Residue replacements in a minibinder against a Flavobacteriaceae transcriptional repressor

Target repressor sequence: MESKKTRNTEKQNLVRNILSKTEHTMSAEDIIHAMPIKVNKTTIYRILDRFAEKGEVHFITGKNGKAYYALCDNCGVSHKIHNHIHFECQECKEVTCQPNTLHIPNLEGFTIQETQFLVIGICNKCKK

Starting binder sequence: SYYYFRIILRVTPKKKGGKRYARLPFPVYVYDENGRRVFFAYVYRVRYDRRNRLLFRVSIRIRD

Predicted complex (target, then binder):
Amino acid sequence: MESKKTRNTEKQNLVRNILSKTEHTMSAEDIIHAMPIKVNKTTIYRILDRFAEKGEVHFITGKNGKAYYALCDNCGVSHKIHNHIHFECQECKEVTCQPNTLHIPNLEGFTIQETQFLVIGICNKCKK
Amino acid sequence: SYYYFRIILRVTPKKKGGKRYARLPFPVYVYDENGRRVFFAYVYRVRYDRRNRLLFRVSIRIRD
């Protein structure tokens, strides 16, 4: 009897749901705080690594080295190539995805597998 | 005010034994959602991540 072949963990579904409801990227700490149950960091990182391997999320490294994650369904054009531009505000530290794309036409001798393009500045909310 | 750009590339050599650094400079084009080019620059310096296939982070400072 295949009584309960539930490879899907409740925690994976919760993380997916949290990411689907946000309009901006989230760090692992943001996800932990949004979880309705207690989870440790190792579990969240493992889930995010699995999602990234499957192409369900993408991430970008902020100025401080911290990773921020978003579902790939907001990529728009290609879910497997991450040429999206992200913006990090130096004041509020929010990281957002931008609709801009990056192109490097002639990187001789190499095939580009992935790009991360981060613009760092001050957002409109923080400007005076 | 001004902006910094960071570009991190993950690349593989097109042929086996490709252990070379990227040729510099190389151009970077940025497009908006309408396909209009809104920014263009040349990258003159890179930091190489010898562990992996990454060409590494480039920081470009542009004055607003």
């Amino acid at each position: 009897m295949e009584s309960k072949k539930t490879r899907n963990t409740e925690k994976q579904n919760l993380v997916r749901n949290i990411l689907s409801k946000t309009e901006h990227t989230m760090s692992a700490e943001d996800i932990i705080h949004a979880m309705p149950i207690k989870v440790n960091k190792t579990t969240i990182y493992r889930i995010l690594d699995r999602f990234a391997e499957k192409g369900e999320v993408h991430f970008i490294t902020g100025k401080n080295g911290k990773a921020y994650y978003a579902l790939c369904d907001n990529c728009g054009v290609s879910h497997k190539i991450h040429n999206h531009i992200h913006f990090e505000c130096q004041e509020c530290k929010e990281v957002t995805c931008q609709p801009n794309t990056l192109h490097i036409p002639n990187l001789e001798g190499f095939t580009i597998q992935e790009t991360q393009f981060l613009v760092i500045g001050i957002c409109n909310k923080c400007k005076k | 005010s001004y902006y910094y750009f960071r570009i991190i590339l993950r690349v593989t050599p097109k042929k086996k034994g490709g252990k070379r650094y990227a040729r510099l400079p190389f151009p970077v084009y940025v497009y908006d959602e309408n396909g209009r080019r809104v920014f263009f620059a040349y990258v003159y310096r890179v930091r190489y991540d010898r562990r992996n296939r990454l060409l590494f982070r480039v920081s470009i400072r542009i004055r607003d």

The site centred on a target strand running from Phe110 to Gly121. The first strand of the 64-residue binder paired with it through backbone hydrogen bonds, while the second lay along a target loop that included Leu102, Ile104 and Leu107. All structures and changes in binding described here were predicted, and none was measured. Each variant was compared with the working design, meaning the best design up to that point.

1. Binder Phe5, which rested against target Phe117 and Val119, was changed to Leu. The replacement was predicted to be beneficial and was carried forward. Leu5 contacted target Leu102 instead, as binder Val30 now also did. The smaller side chain may have let both binder strands settle against the target loop.

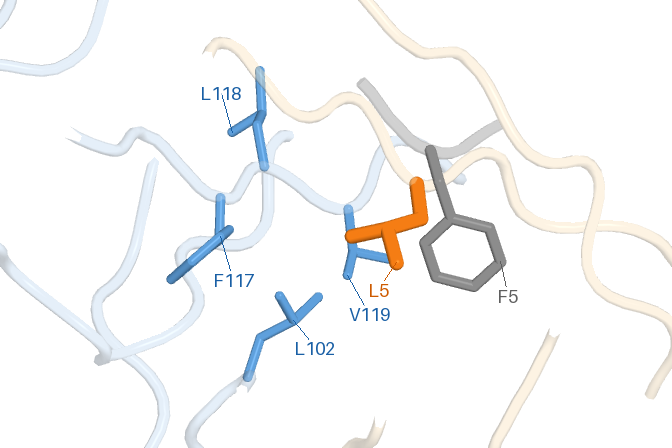
Phe5 (gray) to Leu (orange), with target Leu102, Phe117, Leu118 and Val119 in blue. The close-ups each come from a single predicted structure, whose polar contacts are dashed; only those that persist from model to model count as bonds in the text.

2. Binder Leu5 to Tyr, Tyr21 to Phe and Phe56 to Tyr were combined. Leu5 had touched target Leu102, Tyr21 had grazed target Phe110, and Phe56 had met target Leu107 and Phe110. The variant was a poorer predicted binder and was dropped. Tyr5 lay against target Phe117 and Val119, Phe21 remained marginal, and Tyr56 had no lasting contact. Restoring a ring at position 5 or bringing a hydroxyl to a nonpolar patch could have been responsible.

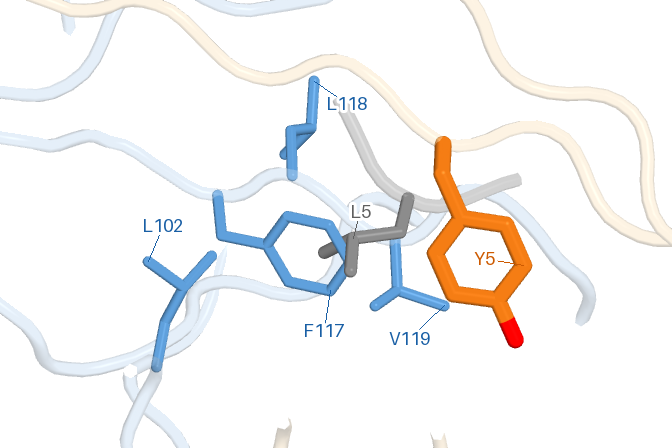
Leu5 to Tyr, with target Leu102, Phe117, Leu118 and Val119.

3. Glu33, a binder loop residue lying against target Pro99, was changed to Thr. This was predicted to be deleterious, so Glu33 stayed. Thr33 still touched the same proline, and the contacts did not explain the loss.

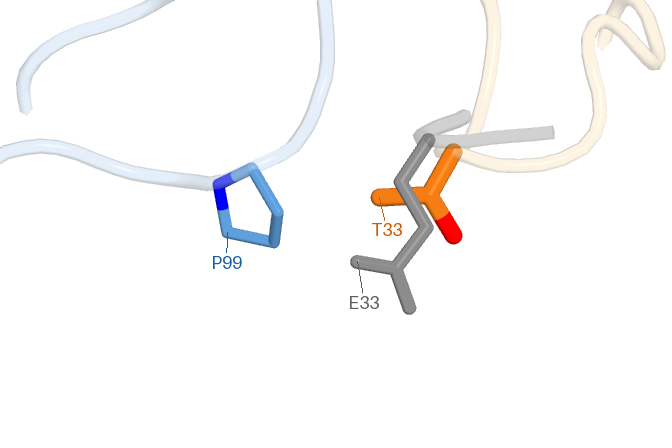
Glu33 to Thr, beside target Pro99.

4. This variant carried binder Leu9 to Pro, Pro13 to Leu and Tyr29 to His. Leu9 had contacted target Ile104 and Thr115, and Pro13 had brushed target Gly109 and Phe110. Tyr29 had paired backbones with target His103 and touched Pro105. The combination was predicted to be strongly deleterious and was discarded. No reliable complex emerged. Proline lacks an amide hydrogen and may have disrupted the first strand, although its effect was not isolated.

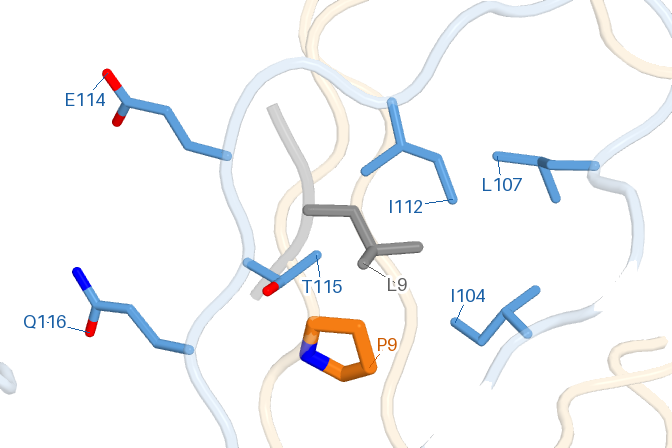
Leu9 to Pro, laid onto the earlier pose, with target residues including Ile104 and Thr115.

5. Binder Tyr21 to Met altered a loop residue at the fringe of target Phe110. The predicted effect was neutral, and Tyr21 was retained. Met21 made no persistent contact. Elsewhere, binder Arg6 and Ile8 gained contacts with target Lys63 and Thr61, respectively, perhaps offsetting those lost by binder Lys19, Phe26 and Pro27.

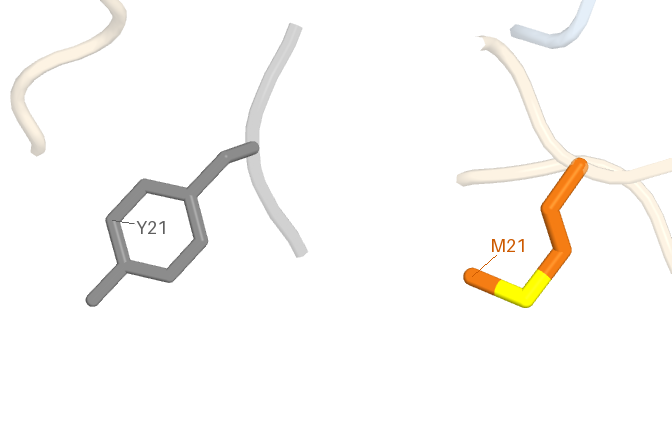
Tyr21 to Met, with the old binder laid onto the new pose and no target residue near enough to draw.

6. Leu9, seated against target Ile104 and Thr115 in the binder's first strand, was changed to Lys. The result was a much poorer predicted binder, which was set aside. It could not be placed on the target with confidence. A charged amine was probably too costly to bury in this largely nonpolar environment.

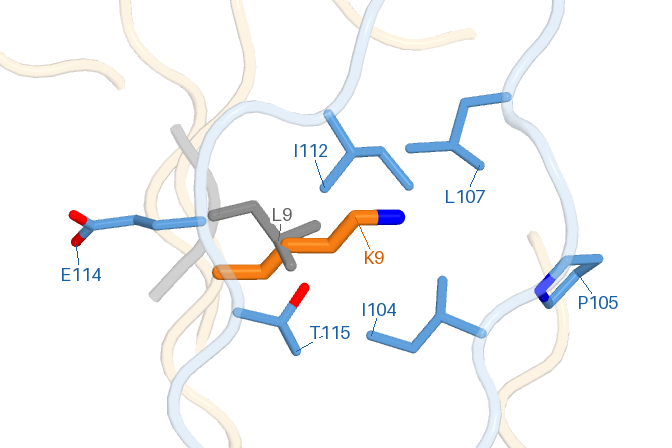
Leu9 to Lys, with target residues including Ile104, Leu107, Ile112 and Thr115.

7. In the binder loop, Arg20 only skimmed target Phe110 and was changed to Ile. The replacement was predicted to be deleterious and was not kept. Ile20 did pack against Phe110, but binder Lys19 lost its contact with that ring and binder Tyr29 left target Pro105. The new hydrophobic contact may not have repaid these losses.

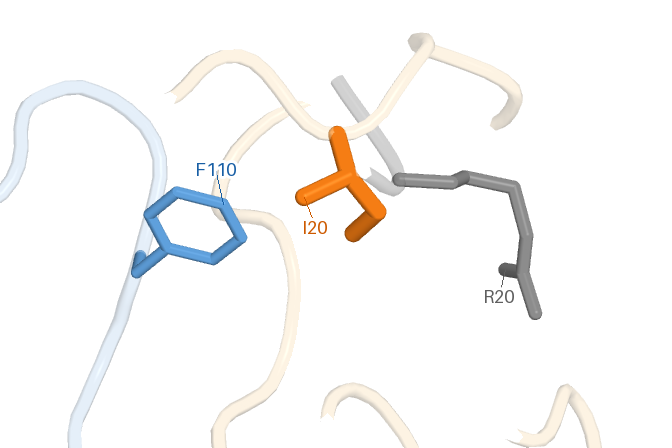
Arg20 to Ile near target Phe110, with the old binder laid onto the new pose.

8. Binder Tyr4, whose backbone was hydrogen-bonded to that of target Ile120, was changed to Phe. Predicted binding was essentially unchanged, and the working design stood. Phe4 preserved the pairing, although binder Phe56 lost touch with target Leu107. The hydroxyl apparently contributed little.

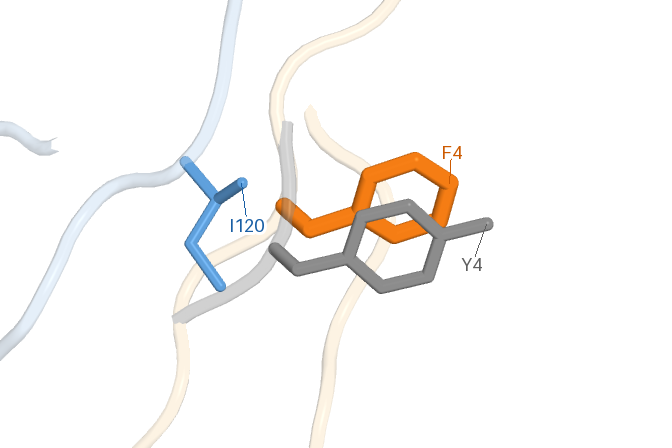
Tyr4 to Phe, beside target Ile120.

9. Binder Val11 to Ser altered a first-strand side chain nestled against target Phe110 and Ile112. It was predicted to be strongly deleterious, and Val11 remained. The model gave no dependable bound arrangement. Serine is small, polar and less inclined to form strands, so it probably could not supply the packing that valine had.

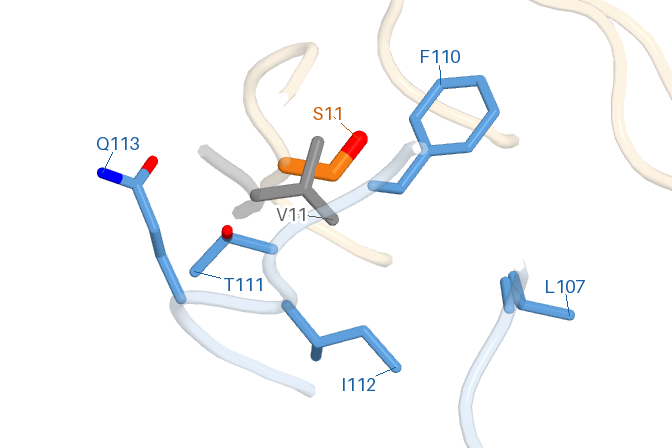
Val11 to Ser, with target residues including Leu107, Phe110 and Ile112.

10. Binder Tyr21, in glancing contact with target Phe110, was changed to Leu. This gave a poorer predicted binder that was not pursued. Leu21 was just as peripheral, while binder Lys19 and Phe56 lost contact with target Phe110 and Leu107, respectively. Because Met had been tolerated, the cause may have been leucine's branched shape rather than removal of the ring.

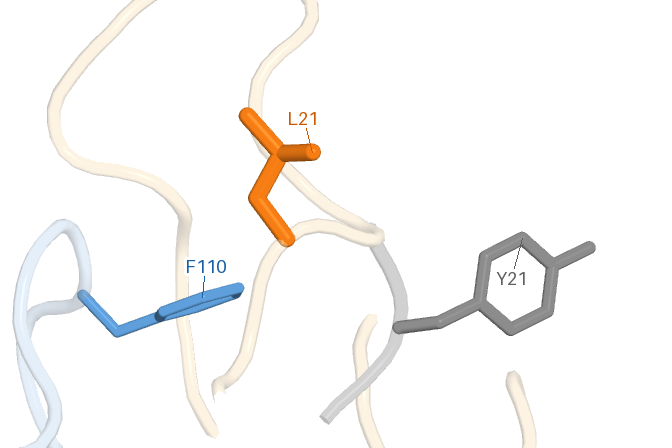
Tyr21 to Leu near target Phe110, with the old binder laid onto the new pose.

11. Asp32, just beyond the binder's second strand and lightly touching target Pro99 and Asn100, was changed to Pro. The variant was a far poorer predicted binder and was rejected. Its position on the target was uncertain. With so little direct contact to lose, the likelier cause was that proline's restricted backbone distorted the loop.

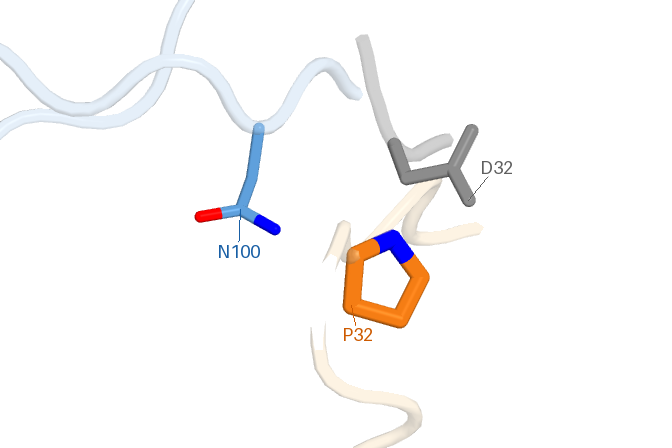
Asp32 to Pro, beside target Asn100.

12. Leu55 to Trp altered a residue in the binder's fifth strand that had no consistent target contact. It was predicted to be beneficial and entered the working design. Trp55 had no steady contact either. However, binder Tyr31 now paired backbones with target His103 and touched Pro105, and binder Tyr3 hydrogen-bonded to the backbone of target Ile122. Binder Lys19, Phe26 and Pro27 lost contacts. The benefit seemed indirect, perhaps arising from a change in how the strands sat.

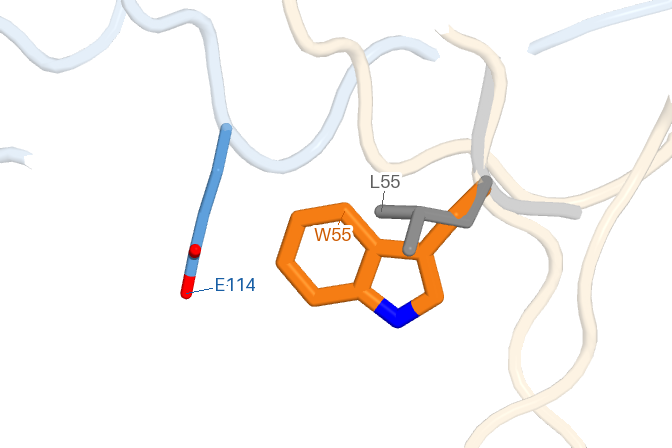
Leu55 to Trp, with target Glu114.

13. Binder Phe56, which leaned on target Phe110, was changed to Leu. This was predicted to be neutral and was not adopted. Leu56 merely grazed target Leu107, suggesting that the contact between the two rings was dispensable.

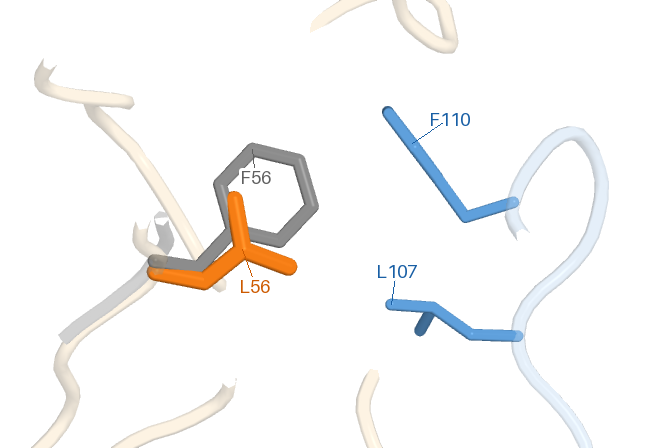
Phe56 to Leu, with target Leu107 and Phe110.

14. Binder Arg10 to Glu, Tyr29 to Ile and Tyr31 to Lys were made together. Arg10 had paired with and packed against target Gln113 and Glu114, forming a salt bridge to the latter. Tyr29 had skirted target His103 through Pro105, while Tyr31 had paired backbones with His103 and contacted both it and Pro105. The set was predicted to be deleterious and was dropped. Glu10 kept its pairing and packing but lost the salt bridge, Ile29 and Lys31 scarcely reached the target, and binder Phe56 left target Phe110. Repulsion between the glutamates and loss of the Tyr31 contacts were both plausible causes.

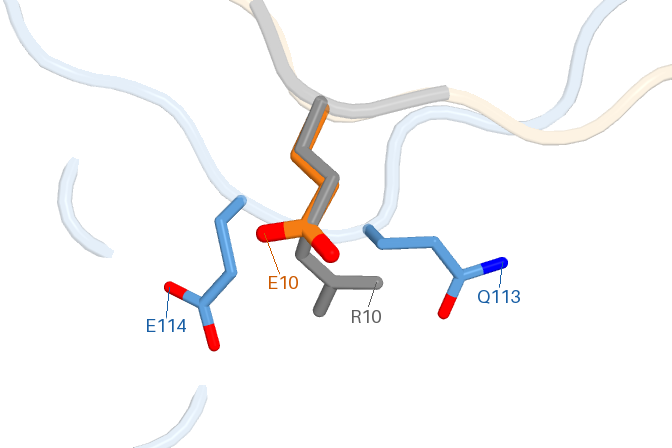
Arg10 to Glu, with target Gln113 and Glu114.

15. Binder Val11, in contact with target Phe110 and Ile112, was changed to Lys. A much poorer predicted binder resulted, and Val11 was kept. Lys11 reached Phe110 but not Ile112, and the binder shifted, gaining second-strand contacts while Tyr3 lost those with target Gly121, Ile122 and Lys127. Together with the Ser result, this suggested a need for a compact hydrophobic side chain.

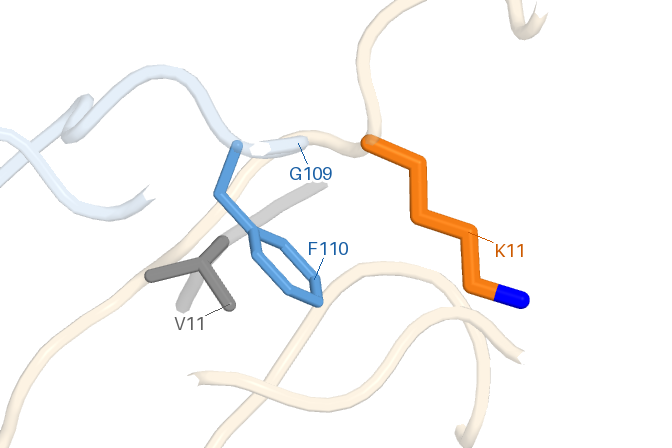
Val11 to Lys near target Gly109 and Phe110, with the old binder laid onto the new pose.

16. In the binder's second strand, Val28 sat against target Ile104 and was changed to Ser. The replacement was predicted to be strongly deleterious and was discarded. The complex could not be modelled confidently. Serine probably removed nonpolar cover from Ile104 and may also have weakened the strand.

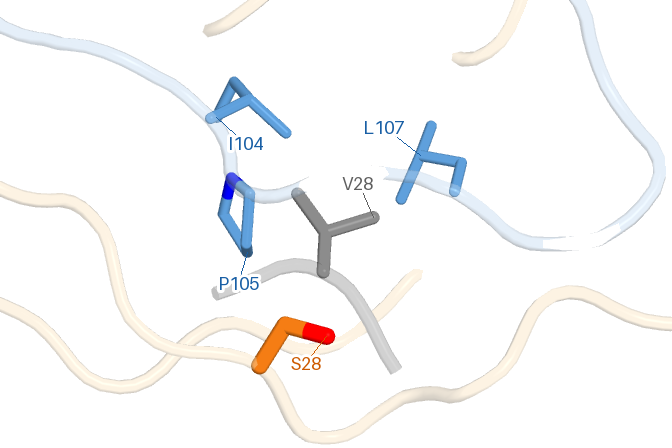
Val28 to Ser, with target Ile104, Pro105 and Leu107.

17. Binder Tyr4 to Leu, Arg6 to Ile and Ile8 to Arg altered one face of the first strand. The old residues had paired backbones with target Ile120, Leu118 and Gln116, respectively, and Arg6 had also hydrogen-bonded to the backbone of target Thr61 and Gly62. The variant was a better predicted binder, and all three replacements were kept. The pairing persisted, Leu4 and Ile6 packed against target Ile120, and Ile6 also met target Lys63. Arg8 took over the bonds to Thr61 and Gly62. Binder Trp55 now reached target Glu114 and Gln116, although binder Tyr3 and Tyr31 lost some contacts. Covering Ile120 while preserving the arginine's bonds may have helped, but no single replacement could be credited.

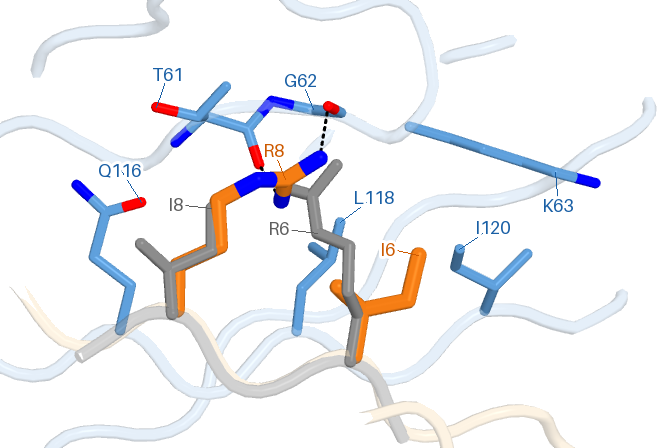
Arg6 to Ile and Ile8 to Arg, with target Thr61, Gly62, Lys63, Gln116, Leu118 and Ile120.

Variant 17 was the best design overall, carrying Tyr4 to Leu, Phe5 to Leu, Arg6 to Ile, Ile8 to Arg and Leu55 to Trp. It was a far better predicted binder than the starting design, and its interface was modelled with confidence.

Final binder sequence: SYYLLIIRLRVTPKKKGGKRYARLPFPVYVYDENGRRVFFAYVYRVRYDRRNRLWFRVSIRIRD

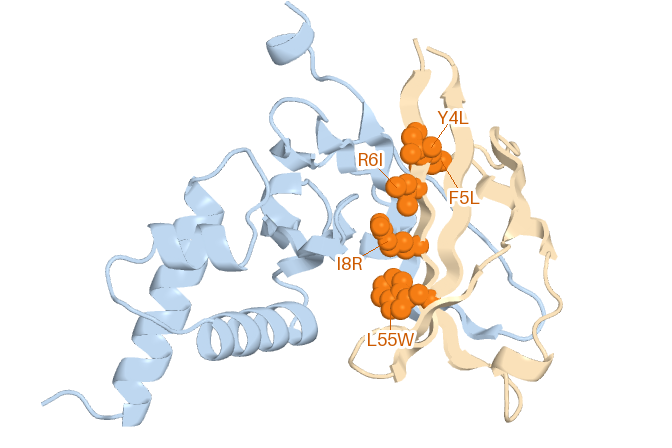
The final complex, with the target in pale blue, the binder in pale orange and side chains that differ from the start as orange spheres.

The predictions favored a binder strand paired along the target's strand, with hydrophobic side chains facing the target's nonpolar surface. The clearest requirements were binder Leu9 and Val28 against target Ile104, and binder Val11 against target Phe110 and Ile112. At binder position 5, Leu was preferred to Phe. On the strand's other face, aliphatic residues at positions 4 and 6 beside target Ile120 were favored as a group with Arg8, which reached the backbone of target Thr61 and Gly62. Trp was favored at binder position 55. Binder Arg10 opposite target Glu114, and binder Tyr31 along target His103 and Pro105, appeared worth keeping, although neither was tested alone.

The predictions argued most strongly against the polar or charged side chains tried at binder positions 9, 11 and 28, and against proline at position 32. They also disfavored Thr at position 33 and gave no reward for the hydrophobic replacements at loop positions 20 and 21.